Edits to a minibinder against a bacterial nucleotidyltransferase domain

The target was a bacterial polymerase beta nucleotidyltransferase domain-containing protein. The site comprised a loop, the helix after it, and a nearby strand and loop, mixing hydrophobic side chains with charged, mostly acidic ones.

Target sequence: MRPKILIDKKEIVKKISDFFKGRNEILFAYIFGSFTEDETFNDVDIGIYLNPESLPTEVFYEVELSNQLEKILKIPVDIVILNKTSDFILHKATKGIMVKNNNDQIRTDYITKHWKMYWDFKDKIREQVMEMKRGNR

Starting binder, 77 residues: SMEEQLRFLFDQMAQTLREHGVGSPEFRFVLRRFYRFLKRAIRKNSKKLDALIEEAPPELQPILRQLLDKLLEFVRQ

Modelled complex:
Amino acid sequence: MRPKILIDKKEIVKKISDFFKGRNEILFAYIFGSFTEDETFNDVDIGIYLNPESLPTEVFYEVELSNQLEKILKIPVDIVILNKTSDFILHKATKGIMVKNNNDQIRTDYITKHWKMYWDFKDKIREQVMEMKRGNR
Amino acid sequence: SMEEQLRFLFDQMAQTLREHGVGSPEFRFVLRRFYRFLKRAIRKNSKKLDALIEEAPPELQPILRQLLDKLLEFVRQ
């Protein structure tokens, strides 16, 4: 008996990849969250990185995108714009499944920079916790 | 409580709108969370969505009505 979940996920990934074709404002995109981490999922989280020179002025851009994808997938979709999100969210998203890559140089440069910033932040928190345990402040 | 959560969302949306502007990632993040709240409310056949938006700070009401229109258009499909 074939695992039904594996077949469904591959089809969902293909539909999302196809949906992002022709969206030139999106330079790269990843599926992340429970879809990639767990056997079961209730929604699909998608991180998108937009061309900084053509950021959408429409306040409902990601809401409209999530509605269009939810109609296609019949599953709730949450769209997160990565350009100014936290380093934690960016790191989590970019460990996921890549579904668009219009500019690999921009993608790798952005990920490399912000993964370094994420690790530097975690190191600073670790040092602060160790100082508190020693009573030094 | 639901009322405390709703007031918190309204306060955050108003604060981020004033401090960062309508196009900012800070405002858009809270707006998206409110949109998810509305989607759950309409799926439970809540009939007070208009009244809920009237409880928002006045500077938010036009954009939240537009957001509700987007939701109703989506649900119609």

All structures and effects on binding came from computational prediction, and none was measured. Each mutant was built on and compared with the template, the best design up to that point. Edits always refer to the binder.

Mutant 1 combined E4A, G23Q, Y35N and K70R. Glu4 and Gly23 had no steady target contact. Tyr35 packed against target Val63 and hydrogen-bonded to Asn67, while Lys70 lay on target Phe60 and paired with Glu64. The result was a predicted gain, and it became the template. Arg70 added a salt bridge to target Glu58, Gln23 hydrogen-bonded to the backbone of target Thr57, and Asn35 kept the hydrogen bond. The new polar links plausibly outweighed a few contacts lost elsewhere, with arginine's broad charged tip spanning two carboxylates.

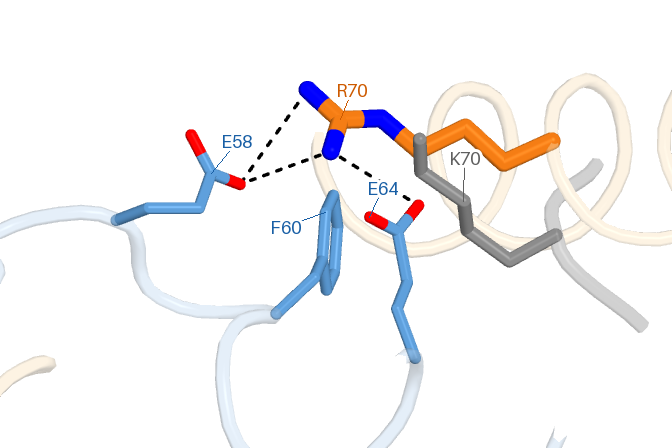
K70R beside target Glu58, Phe60 and Glu64, with the old side chain gray, the new one orange and target residues blue. Throughout, dashed lines are the polar contacts of just the one model drawn; a bond that most other predictions lack is treated as absent in the text.

Mutant 2 carried T16A, P62D and Q77N. Of the old residues, only Gln77 reached the target, grazing Lys71. The set was predicted to be beneficial and was carried forward. Asn77 made the same faint contact, and binder Leu31 gained packing on target Val59 as Phe74 lost target Gln68. These shifts did not clearly explain the gain, although removing a proline may have steadied helix 4.

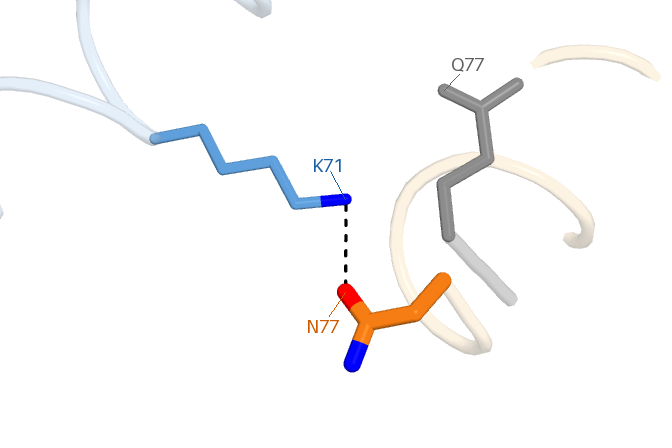
Q77N beside target Lys71.

Mutant 3 introduced V22A, Q23M, I63V and R70K. Val22, Gln23 and Ile63 met the target loop at Val59, Thr57 and Phe60, respectively, and Arg70 bridged target Glu58 and Glu64. A predicted loss followed. Met23 packed along the loop without the hydrogen bond, Ala22 only brushed Val59, and Lys70 missed Glu58. The added packing apparently did not make up for these losses.

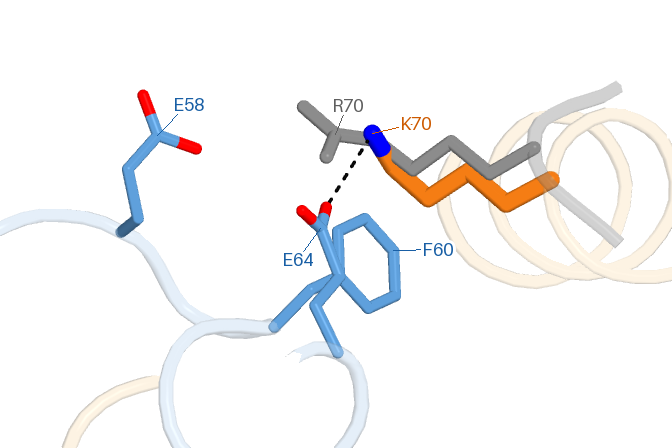
R70K with target Glu58, Phe60 and Glu64.

Mutant 4 paired R28D with L67F. Arg28, in helix 2, formed a salt bridge with target Glu62, hydrogen-bonded to the Glu58 backbone and packed on Val59. Leu67, in helix 4, rested on target Phe60. The pair was predicted to be strongly deleterious, and the binder could not be placed reliably. Aspartate would probably repel Glu62, and the added ring may have crowded Phe60.

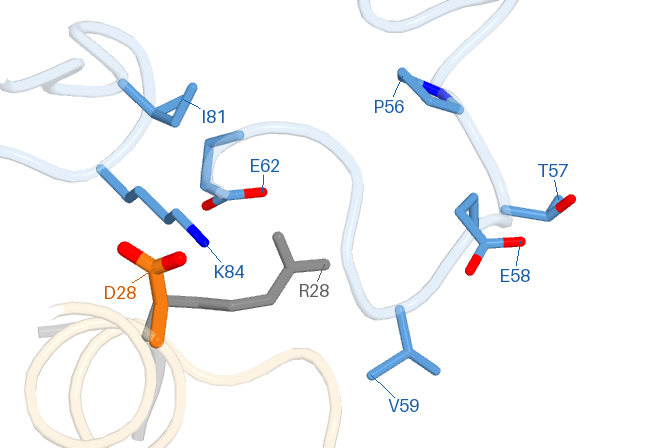
R28D near target Glu58, Val59, Glu62 and their neighbours.

Mutant 5 altered helix 2 with R28K, L31F, R32K and N35Q. The arginines paired with target Glu62 and Asp78, Leu31 covered target Val59 and Phe60, and Asn35 hydrogen-bonded to target Asn67. The predicted loss was large, with no dependable bound arrangement. Since charge was preserved, side-chain shape and hydrogen-bond geometry probably mattered on this face.

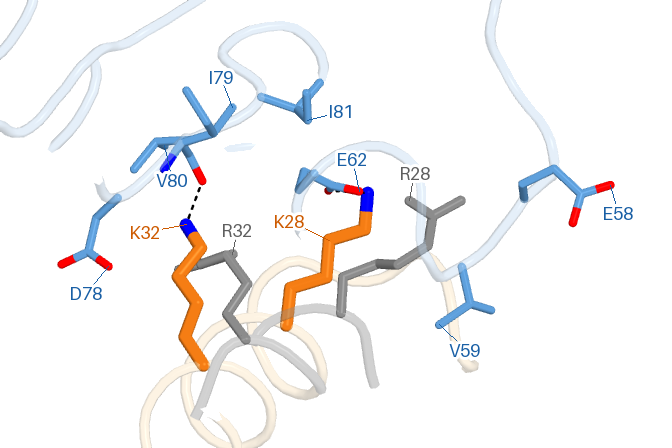
R28K and R32K near target Glu62, Asp78 and surrounding residues.

In mutant 6, F37V and P58A replaced helical residues with no steady target contact. It gave a predicted gain and became the template. Neither new residue engaged the target, so contacts offered no explanation. Alanine favors a helix more than proline does, and an indirect effect on the fold was possible.

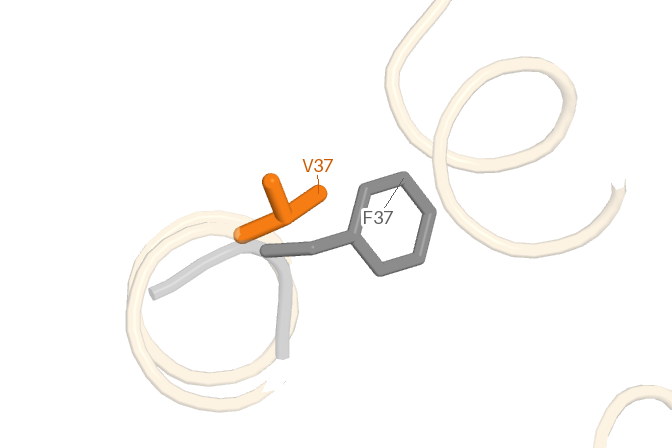
F37V, with no target residue close enough to draw.

Mutant 7 made the edits L9Y, R36Q and R65Q, all at positions without steady target contact in the template. It was predicted to be neutral and was not adopted. Gln36 gained a hydrogen bond to the backbone of target Val77, which suggested that an extra peripheral bond need not bring a net benefit.

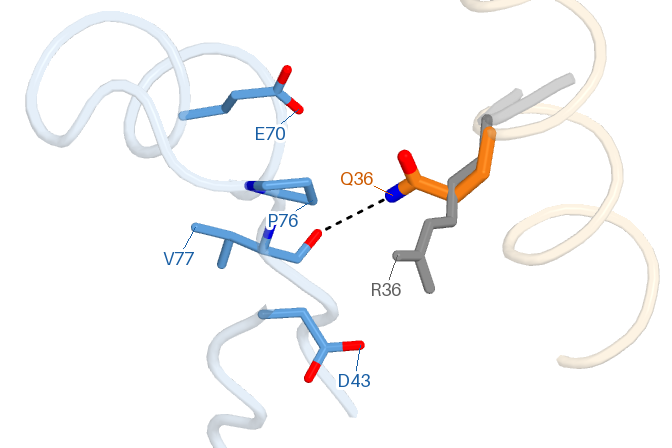
R36Q near target Asp43, Glu70, Pro76 and Val77.

Mutant 8 applied L17K and R33Q to residues that likewise lay off the interface. Predicted binding was essentially unchanged, and the template stayed. Both new side chains remained clear of the target, while binder Phe27 took over from Val22 against target Val59, perhaps an even exchange.

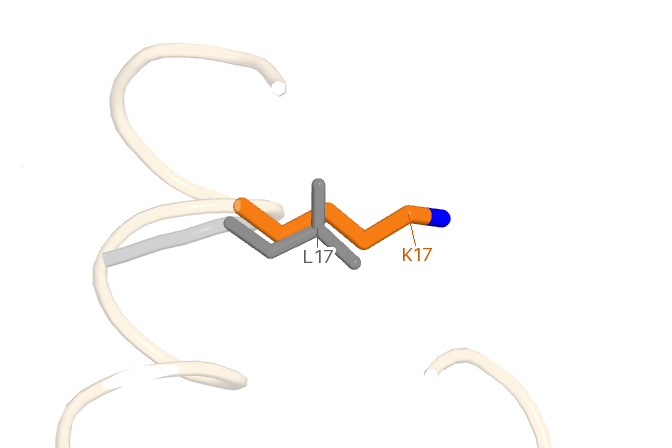
L17K, with no target residue near enough to show.

Mutant 9 combined V22A, L67H, L71F and F74E. Val22 and Leu67 packed on target Val59 and Phe60, Leu71 skimmed target Asn67, and Phe74 lay against target Asn67 and Lys71. A large predicted loss resulted, and the binding position became uncertain. Shrinking one hydrophobic contact and making two others polar probably removed too much packing.

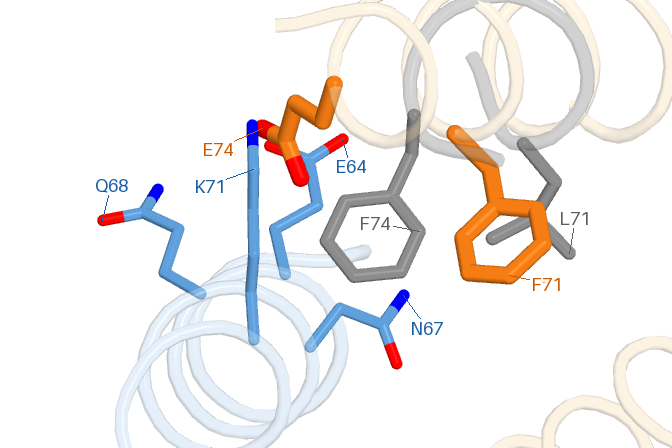
F74E and L71F near target Glu64, Asn67, Gln68 and Lys71.

Mutant 10 contained V22F, L31I, R43K and R70K. Val22 and Leu31 shared target Val59, Arg43 paired with target Glu70, and Arg70 with target Glu58 and Glu64. Together they were predicted to be highly deleterious. Phe22 and Lys43 kept the old partners, but Ile31 touched only target Phe60 and Lys70 again missed Glu58. A looser hold on the loop may have contributed, though these changes seemed modest for such a drop.

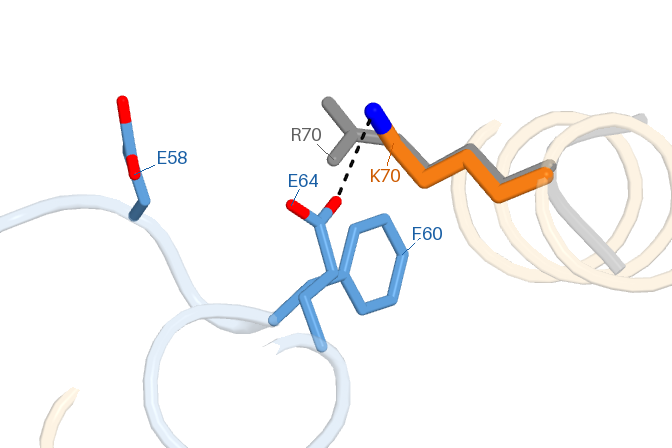
R70K against target Glu58, Phe60 and Glu64.

Mutant 11 introduced P25W, R28H, N35H and L71E. Pro25 and Leu71 lightly touched target Lys84 and Asn67, Arg28 paired with target Glu62, and Asn35 hydrogen-bonded to Asn67. The outcome was a large predicted loss. Trp25 packed on target Lys84 and Thr85, and the binder's new Glu71 bonded to Asn67, but His35 lost its hydrogen bond. Mostly uncharged His28 offered Glu62 only a hydrogen bond. Gains at the edges apparently could not offset weaker central links.

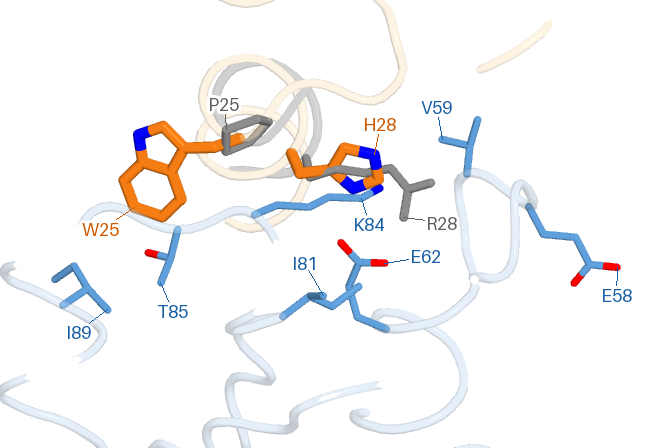
R28H and P25W near target Glu62, Lys84, Thr85 and their neighbours.

Mutant 12 changed helix 4 with R70L, L71I and F74L. Arg70 bridged target Glu58 and Glu64, Leu71 grazed target Asn67, and Phe74 packed on target Asn67 and Lys71. This combination was predicted to be deleterious. Ile71 and Leu74 retained their partners, and the Leu74 backbone added a hydrogen bond to Lys71. Leu70 still met target Phe60 but formed no salt bridges, the likeliest cost.

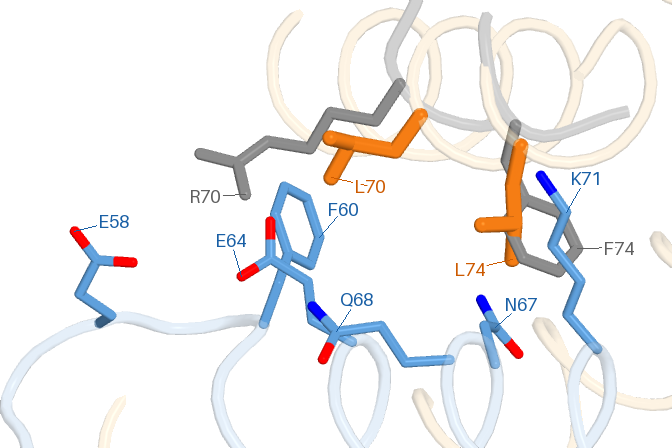
F74L and R70L along target Glu58, Phe60, Glu64, Asn67, Gln68 and Lys71.

Mutant 13 paired N35W with K39Y. Both old residues hydrogen-bonded to target Asn67, and Lys39 also paired with target Glu70. The predicted loss was severe, leaving no trustworthy model of the complex. Tyrosine had fitted at position 35 in the starting design, so a ring was not excluded there, but two rings and a lost charge may have disrupted this polar patch.

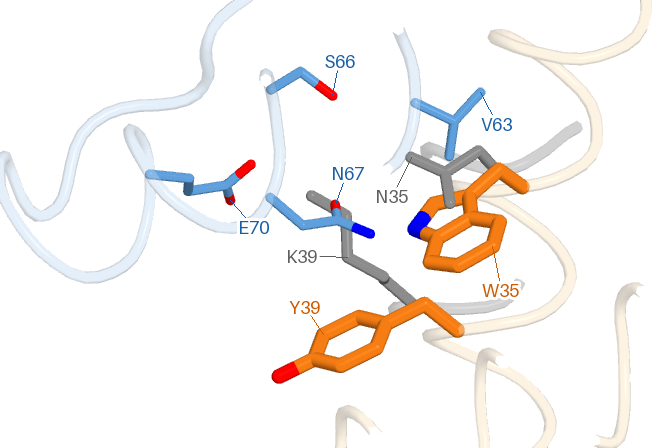
N35W and K39Y facing target Val63, Ser66, Asn67 and Glu70.

Mutant 14 carried R32V, L67K and N77R. Arg32 packed on target Glu62 and Val63 and paired with Asp78, Leu67 lay on target Phe60, and Asn77 brushed target Lys71. It too was predicted to be strongly deleterious, with no reliable placement. Valine could not form the salt bridge, and the new positive charges probably suited neither Phe60 nor Lys71.

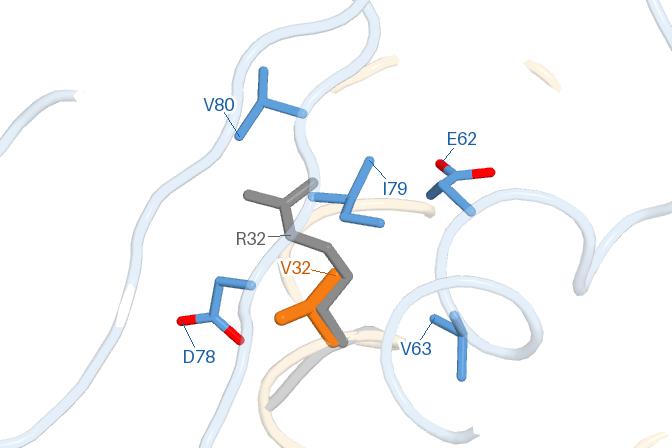
R32V near target Glu62, Val63, Asp78, Ile79 and Val80.

Mutant 15 combined F27H, R32K and R70N. Phe27 skimmed target Val59, Arg32 spanned target Glu62, Val63 and Asp78, and Arg70 engaged target Glu58, Phe60 and Glu64. There was a large predicted loss. His27 still grazed Val59, and Lys32 kept its salt bridge and bonded to the target Ile79 backbone but left Val63. Asn70 made only a hydrogen bond to Glu64, so lost charge and packing there were likely contributors.

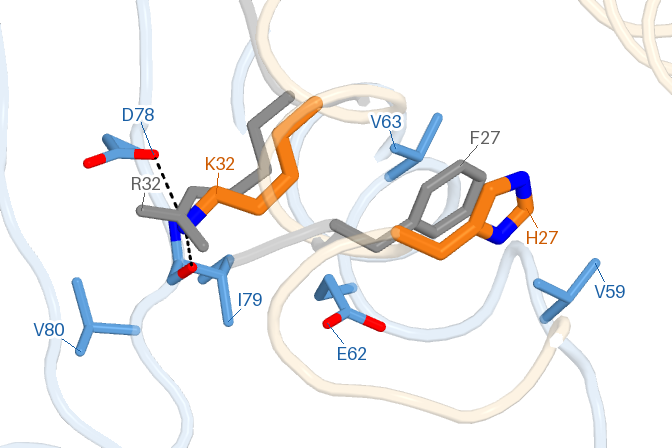
R32K and F27H near target Val59, Glu62, Val63 and Asp78.

Mutant 16 made the edits N35D, R36V and N77Q. Asn35 touched target Val63 and hydrogen-bonded to Asn67, Arg36 had no steady contact, and Asn77 grazed target Lys71. The set was predicted to be markedly deleterious. Asp35 lost the hydrogen bond, Val36 and Gln77 made no steady contact, and binder Gln23 and Arg70 released target Thr57 and Glu58. A more negative helix 2 may have sat poorly on this acidic surface.

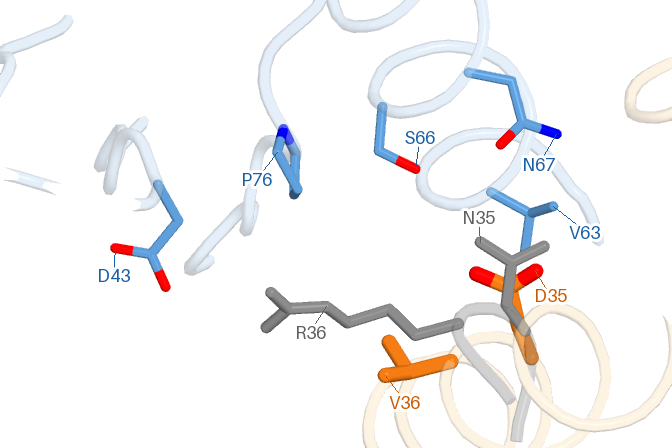
N35D and R36V near target Asp43, Val63, Ser66, Asn67 and Pro76.

The best design was mutant 6, which had a confidently modelled interface and a large predicted gain over the start. It accumulated E4A, T16A, G23Q, Y35N, F37V, P58A, P62D, K70R and Q77N.

Final sequence: SMEAQLRFLFDQMAQALREHGVQSPEFRFVLRRFNRVLKRAIRKNSKKLDALIEEAPAELQDILRQLLDRLLEFVRN

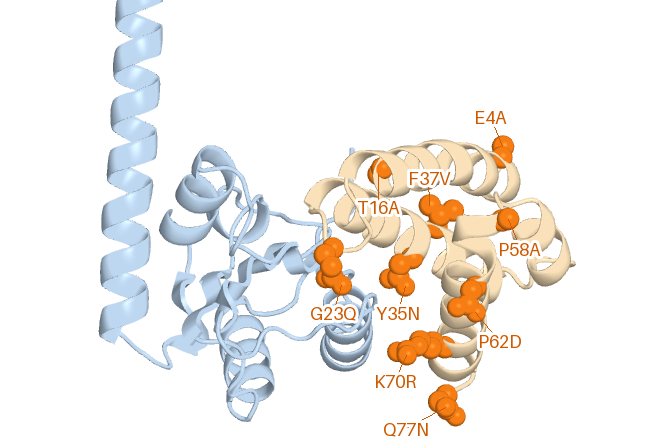
The final complex, with the target pale blue, the binder pale orange and side chains differing from the start as orange spheres.

No edit was tested alone, so preferences at single positions remain inferences. The predictions favored hydrophobic cover for target Val59 and Phe60, supplied by binder Val22, Leu31, Ile63 and Leu67, with Phe74 packing farther along the target helix. Around this they favored long, positive side chains: Arg28 for target Glu62, Arg32 for Asp78, Lys39 and Arg43 for Glu70, and Arg70 for both Glu58 and Glu64. Neutral amides suited binder positions 23 and 35, hydrogen-bonding to the target Thr57 backbone and to Asn67. The predictions disfavored sets of edits that replaced these arginines, even with lysine, put acidic residues on the binding face of helix 2, or set polar or bulkier residues against Phe60 at binder position 67.